Variants of a minibinder against a hypothetical protein from Pseudomonadota

Target, the hypothetical protein: MTIRFWTNNPQGLLNKFKELIEQDEPKGRINTWEQHSEGFRHTARDWKELGLFIPRIADDNKSLIFNMKGVKNAYAYAYYHGHLLQTFIEHLGGRFSSSTFSDSRTKK

Starting binder, 69 residues: MKKTFNFYFARMDVDINEDDGQFVVTVTLKPGKIPNKEMLADFFRKAAAAADADILAFKKYLEEQAANQ

The two are predicted to dock like this:
């Protein structure tokens, strides 16, 4: 279960995502995601324990990939993918060209 | 099956493999076109409505979010 952001600088995209989560300045800060364990989770109380996005740089260095771990149900799956995409469009839209996601629970 | 949807800030391509029910959604951003909050909400509602049965849960989830705000 994945969402992928296509870019020529996937490490830079990931670094900026982390930077906006951690910045002190409220303007432009990402408040809906937080680092937890080895990944990122949504900060909303009802959603924070329903899954975890684990980031990875694709082998060809052309995309940033998030794999969802600990998926509890279809709503958790949909919430996490939709909201991560929204966050990236809203805060990082100048740093990637396209995004791909799938509901392929059997697809790798 | 393939469908394409155009929005102010992006193009969405939905590709559904009818043999196994898997789907891929690709969102391509339009340079310099920045969506506001209402445009993003409309985008996600229409994306869910355009999907087959495997995306239906995503659509229902987005509708629940709008109703429960």
């Amino acid at each position: 279960m994945t969402i992928r952001f296509w870019t020529n600088n996937p490490q830079g995209l990931l670094n900026k995502f982390k930077e906006l989560i951690e910045q002190d300045e409220p303007k432009g800060r990402i408040n809906t995601w937080e680092q937890h364990s080895e990944g990122f989770r949504h900060t909303a109380r009802d959603w924070k324990e329903l899954g975890l996005f684990i980031p990875r740089i694709a082998d060809d260095n052309k995309s940033l990939i998030f794999n969802m771990k600990g998926v509890k149900n279809a709503y958790a799956y949909a919430y996490y993918h939709g909201h991560l995409l929204q966050t990236f469009i809203e805060h990082l839209g100048g740093r990637f060209s396209s995004s791909t996601f799938s509901d392929s629970r059997t697809k790798k | 099956m393939k469908k394409t949807f155009n929005f102010y800030f992006a193009r969405m391509d939905v590709d559904i493999n009818e043999d196994d029910g898997q789907f891929v959604v690709t969102v391509t951003l339009k340079p310099g076109k920045i969506p506001n909050k209402e445009m993003l909400a409309d985008f996600f509602r229409k994306a869910a409505a355009a999907a087959d049965a495997d995306i239906l849960a995503f659509k229902k989830y987005l509708e629940e979010q709008a109703a429960n705000q």

The site on the target combined a strand, Ser97 to Ser102, with a helical surface running from Ala74 to Glu90 and the neighbouring loops. In the starting design, the binder's third strand paired with the target strand through backbone hydrogen bonds from Val25, Val27 and Leu29, while the binder's helix lay against the helical surface. All structures and outcomes here were computed by a prediction model, and none was measured in an assay.

Trial 1. With isoleucine in place of Ala51 in the binder's helix, the target was predicted to be engaged about as well as by the starting design. Alanine had made no steady contact, whereas isoleucine reached target Ala78 and Phe101. The added nonpolar contact brought no clear benefit, and the change was not kept.

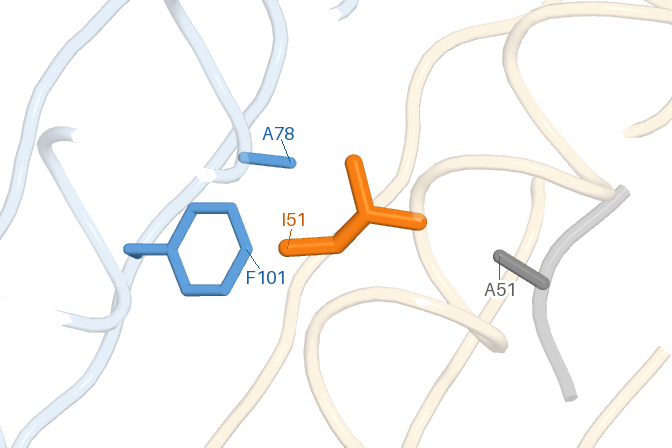
Isoleucine (orange) in place of Ala51 (gray, overlaid on the new pose), with target Ala78 and Phe101 in blue. Here and below, any dashes link polar atoms that lie close in one sampled model; the discussion ignores those that don't recur across predictions.

Trial 2. The mutant with leucine in place of Phe43, also in the helix, was expected to bind much as the starting design did. The smaller side chain only grazed target Leu85, where the ring had rested. The pose shifted, adding a hydrogen bond between binder Asp20 and target Thr106 and separating the like charges of binder Asp54 and target Asp103, which may have compensated. Phe43 stayed.

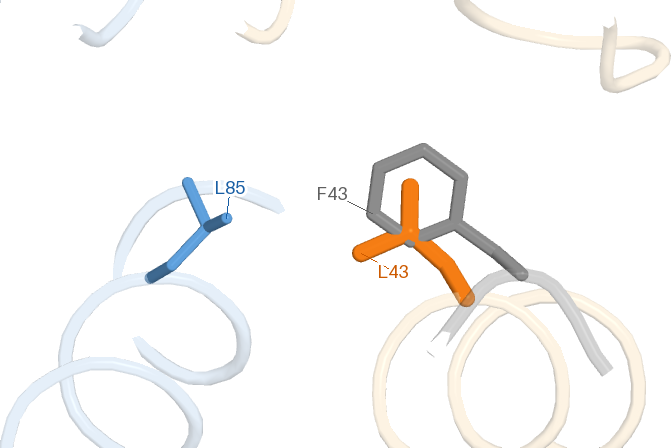
Leucine in place of Phe43, with target Leu85.

Trial 3. Methionine in place of loop residue Phe9 and isoleucine in place of helix residue Phe58 together weakened predicted affinity relative to the start. Phe9 had lain against target Ile89, while Phe58 had no steady partner. The variant could not be placed reliably on the target and was dropped. Losing the ring at Ile89 was a plausible cause, but neither change was tested alone.

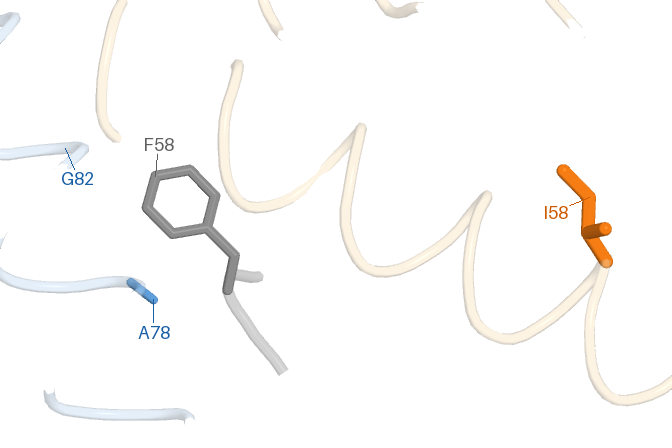
Isoleucine in place of Phe58, overlaid on the earlier pose, with target Ala78 and Gly82.

Trial 4. Given serine in place of Thr28, asparagine in place of Phe44 and glutamate in place of Gln65, the binder was predicted to bind about as before. On the strand, Ser28 loosened the contact with target Ser98. On the helix, Asn44 still met target Gln86 but lost Gly82, and position 65 had no steady contact either way. The pose shifted, and the start remained the best design so far.

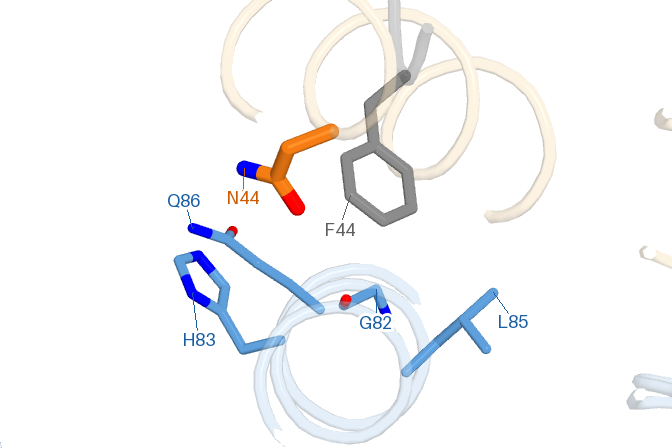
Asparagine in place of Phe44, with target Gly82, His83, Leu85 and Gln86.

Trial 5. With valine in place of Asp54 and alanine in place of Phe58, both in the helix, the target was predicted to be engaged better than by the starting design. Valine made no steady contact but removed a negative charge near target Asp103, and Ala58 brushed target Ala74 in a shifted pose. Relief of repulsion may have helped, although those charges had also parted in trials 1 and 2 without a gain. Reduced bulk at 58 could equally have mattered. Both changes were carried forward.

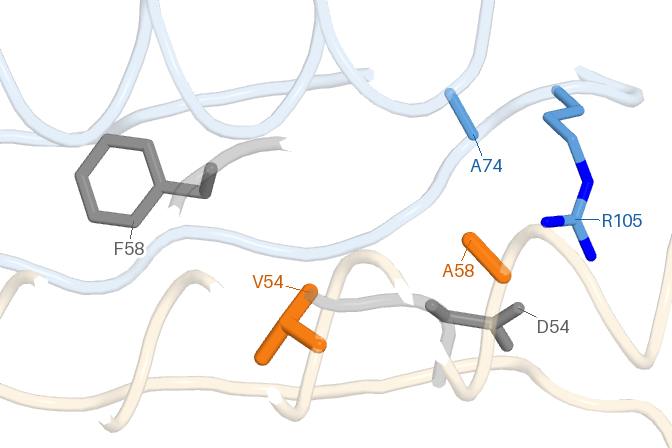
Alanine in place of Phe58 and valine in place of Asp54, with target Ala74 and Arg105 and the old binder overlaid on the new pose.

Trial 6. The mutant with leucine in place of Val24, serine in place of Thr26 and asparagine in place of Thr28 was expected to bind much like the best design so far. These strand positions kept their contacts along target Ser98 to Ser102, probably because strand pairing depends mainly on the backbone. None of the changes was kept.

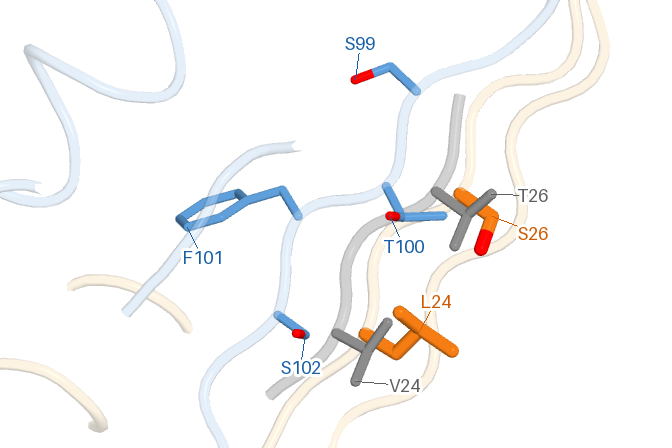
Leucine in place of Val24 and serine in place of Thr26, with target Ser99 to Ser102.

Trial 7. Methionine in place of Leu40 and tyrosine in place of Ile55, both in the helix, left predicted affinity about as it was. Leu40 had only skimmed target Ile89, whereas the longer methionine settled against Ile89 and Glu90. Tyr55 added target Ala74 to the existing contact with Tyr75. The contacts did not explain the lack of gain, and the pair was set aside.

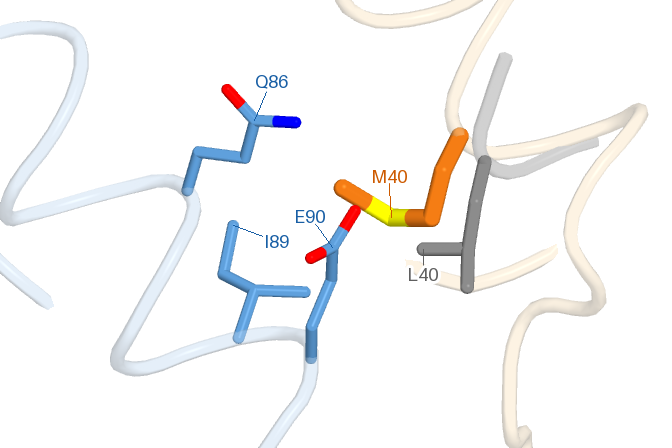
Methionine in place of Leu40, with target Gln86, Ile89 and Glu90.

Trial 8. Given methionine in place of Leu40 and lysine in place of Ala58, the binder was predicted to bind much like the best design so far. In a shifted pose, Met40 covered target Gln86, Ile89 and Glu90, and Lys58 formed a salt bridge with target Asp103. Surface salt bridges often repay little more than the cost of shedding water, which may have applied here. Neither change was kept.

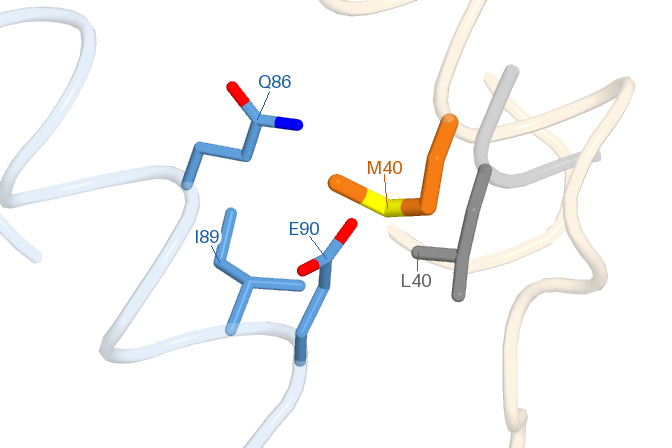
Methionine in place of Leu40, beside target Gln86, Ile89 and Glu90.

Trial 9. With arginine in place of Val25 on the strand, the target was predicted to be engaged about as well as by the best design so far. Arginine preserved both the backbone hydrogen bond and the packing with target Phe101, its aliphatic stem perhaps standing in for valine. Val25 stayed.

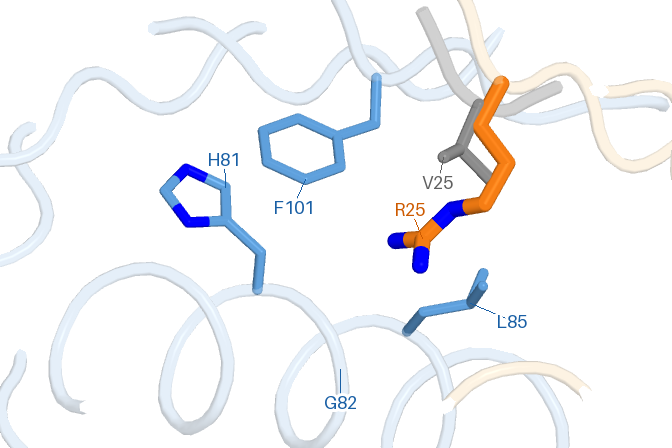
Arginine in place of Val25, with target His81, Gly82, Leu85 and Phe101.

Trial 10. The mutant with leucine in place of Phe9, asparagine in place of Phe43 and leucine in place of Phe44 was expected to bind less avidly than the best design so far. Phe9 and Phe43 had lightly touched target Ile89, and Phe44 had rested on Gln86. No dependable pose emerged, and the variant was dropped. The rings at 43 and 44 had each been replaced earlier without harm, which pointed to Phe9 or to the combined loss of nonpolar bulk.

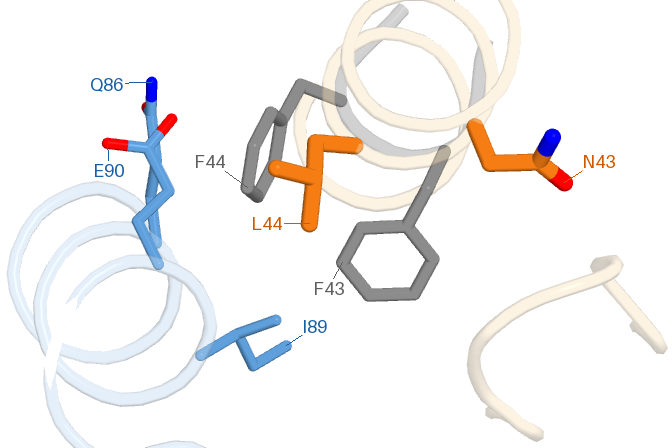
Leucine in place of Phe44 and asparagine in place of Phe43, overlaid on the earlier pose, with target Gln86, Ile89 and Glu90.

Trial 11. Isoleucine in place of Val25 and tyrosine in place of Phe43 left computed affinity essentially unchanged. Ile25 met target Phe101 as valine had, and Tyr43 sat more fully against target Ile89. Both changes conserved much of the original chemistry, and neither was carried forward.

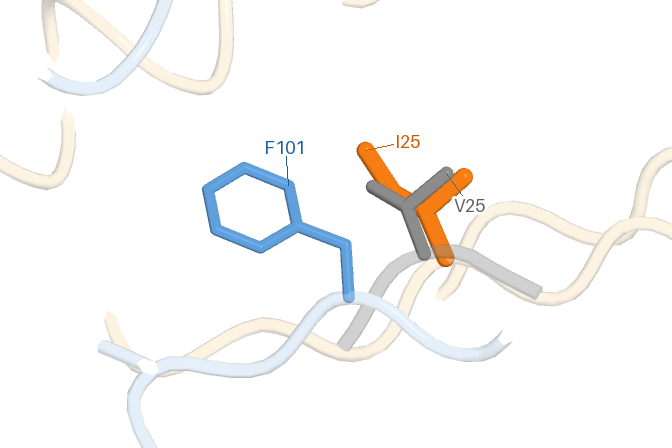
Isoleucine in place of Val25, with target Phe101.

Trial 12. Given phenylalanine in place of Tyr61, late in the helix, the binder was predicted to bind about as well as the best design so far. Without the hydroxyl, the residue lost its contact with target Arg105, suggesting that this contact contributed little. Tyr61 stayed.

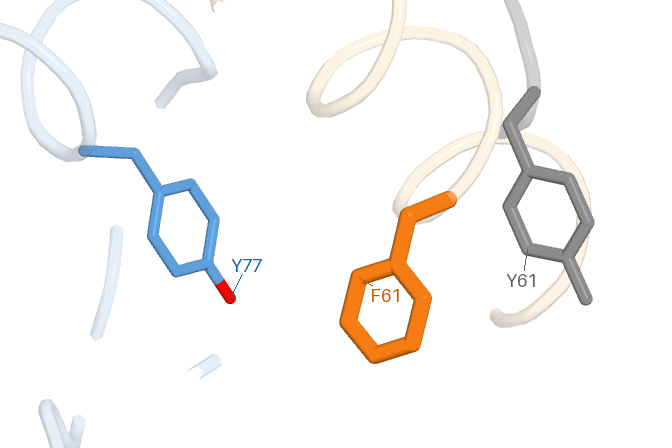
Phenylalanine in place of Tyr61, with target Tyr77 and the old binder overlaid on the new pose.

Trial 13. With threonine in place of Gln22, valine in place of Phe23 and alanine in place of Ile55, modelled engagement roughly matched the best design so far. On the strand, position 22 stayed peripheral, while Val23 lost the backbone hydrogen bond to target Asp103 and only grazed Phe101 to Asp103. Ala55 traded target Tyr75 for Ala74 and Tyr77. New contacts from binder Leu29, Phe44 and Ala51 may have offset the losses. The changes were not kept.

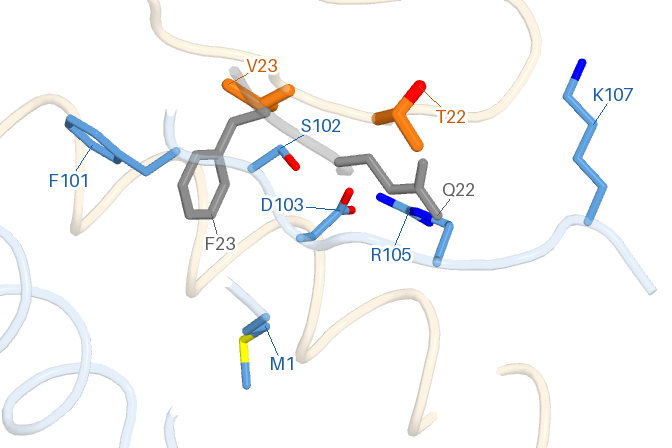
Valine in place of Phe23 and threonine in place of Gln22, with target Met1, Phe101 to Asp103, Arg105 and Lys107.

Trial 14. The mutant with valine in place of Phe23, glutamine in place of Val25 and tyrosine in place of Val27 was expected to bind less avidly than the best design so far. The original residues had made backbone hydrogen bonds to target Asp103, Phe101 and Ser99, respectively. The variant had no reliable placement and was dropped. Since Val23 and other residues at 25 had been tolerated, crowding by Tyr27 or the cumulative disturbance of the strand seemed the likelier cause.

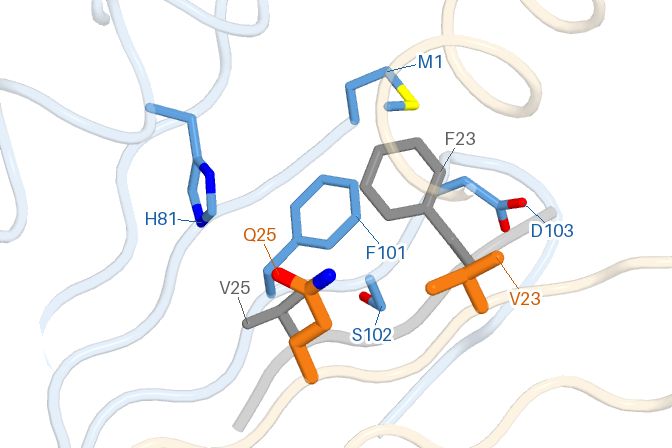
Valine in place of Phe23 and glutamine in place of Val25, with target Met1, His81 and Phe101 to Asp103.

Trial 15. Leucine in place of Asp52 in the helix greatly improved predicted affinity over the best design so far. Aspartate had made no steady contact, whereas leucine nestled against target Ala74, Tyr75 and Ala78. This largely nonpolar patch probably suited a hydrocarbon far better than a carboxylate, which is costly to bury. The pose shifted, bringing binder Leu29 onto target Ile89 and moving binder Phe23 from target Phe101 and Asp103 to Thr106. The change was carried forward.

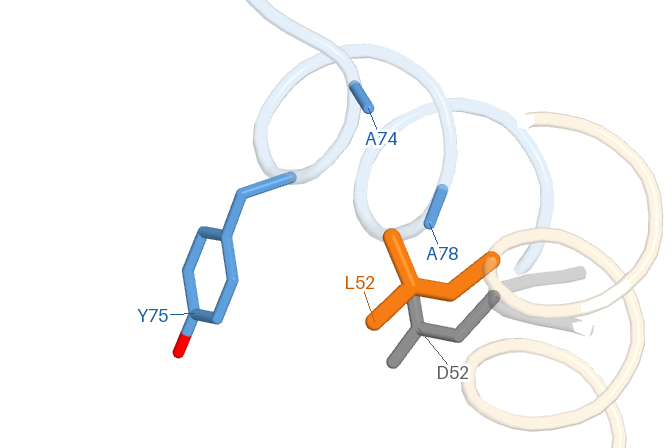
Leucine in place of Asp52, with target Ala74, Tyr75 and Ala78 and the old binder overlaid on the new pose.

Trial 16. Given threonine in place of Val24, glutamate in place of Phe44 and alanine in place of Val54, the binder was predicted to bind better than the best design so far. Glu44 gave up the ring's contact with target Tyr79, kept Gly82 and His83, reached Gln86 and hydrogen-bonded to His83. Thr24 eased away from target Ser102 and Ala54 left Phe101, while binder Phe23 returned to target Phe101, Ser102 and Asp103. The hydrogen bond or the reseated Phe23 may have helped, but no change was isolated. All three were kept.

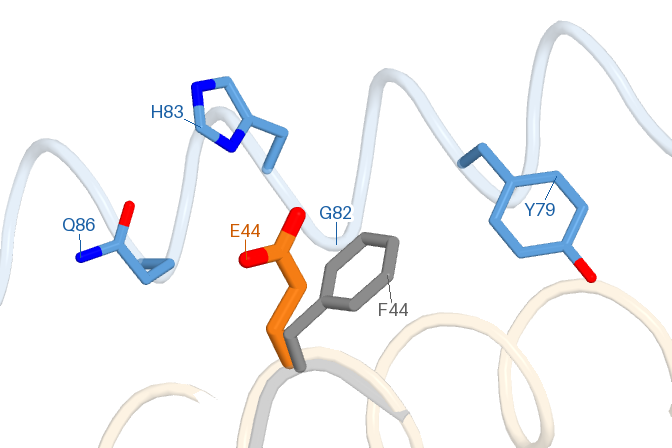
Glutamate in place of Phe44, with target Tyr79, Gly82, His83 and Gln86.

The best design overall came from trial 16 and was predicted to bind far better than the start, with a confidently modelled interface. It differed from the start by Thr24, Glu44, Leu52, Ala54 and Ala58.

Final binder: MKKTFNFYFARMDVDINEDDGQFTVTVTLKPGKIPNKEMLADFERKAAAAALAAILAAKKYLEEQAANQ

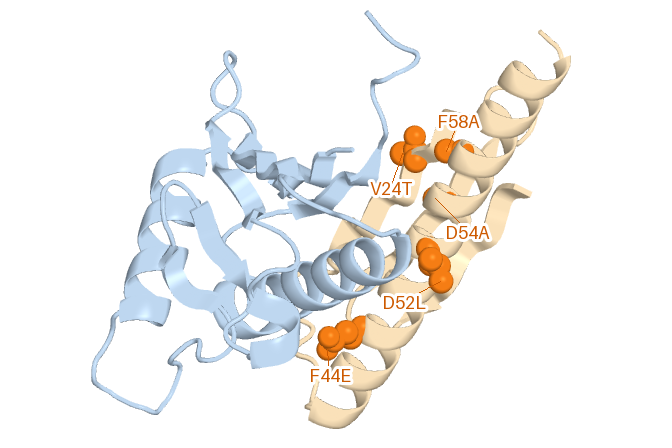
The final complex, with the target pale blue, the binder pale orange and the side chains that differ from the start as orange spheres.

The predictions favored a binder that paired its backbone at 25, 27 and 29 with target Phe101, Ser99 and Ser97, flanked by nonpolar Phe23 and Leu29. Binder Phe9, Leu29, Leu40 and Phe43 formed a hydrophobic cluster around target Ile89, and binder Lys37 made a salt bridge with target Glu90. The clearest single preference was for leucine over aspartate at 52, facing target Ala74, Tyr75 and Ala78, with binder Ala51 and Ile55 extending that nonpolar face. Small uncharged residues at 54 and 58, and a hydrogen-bond partner for target His83 at 44, were favored only as parts of combined changes.

The predictions argued against an acid at 52 and, less certainly, at 54. They also disfavored combinations that removed Phe9 along with other aromatic rings, or that replaced 23, 25 and 27 together with a bulky residue at 27. Larger side chains at 40, 51 and 55 added contacts without a predicted gain.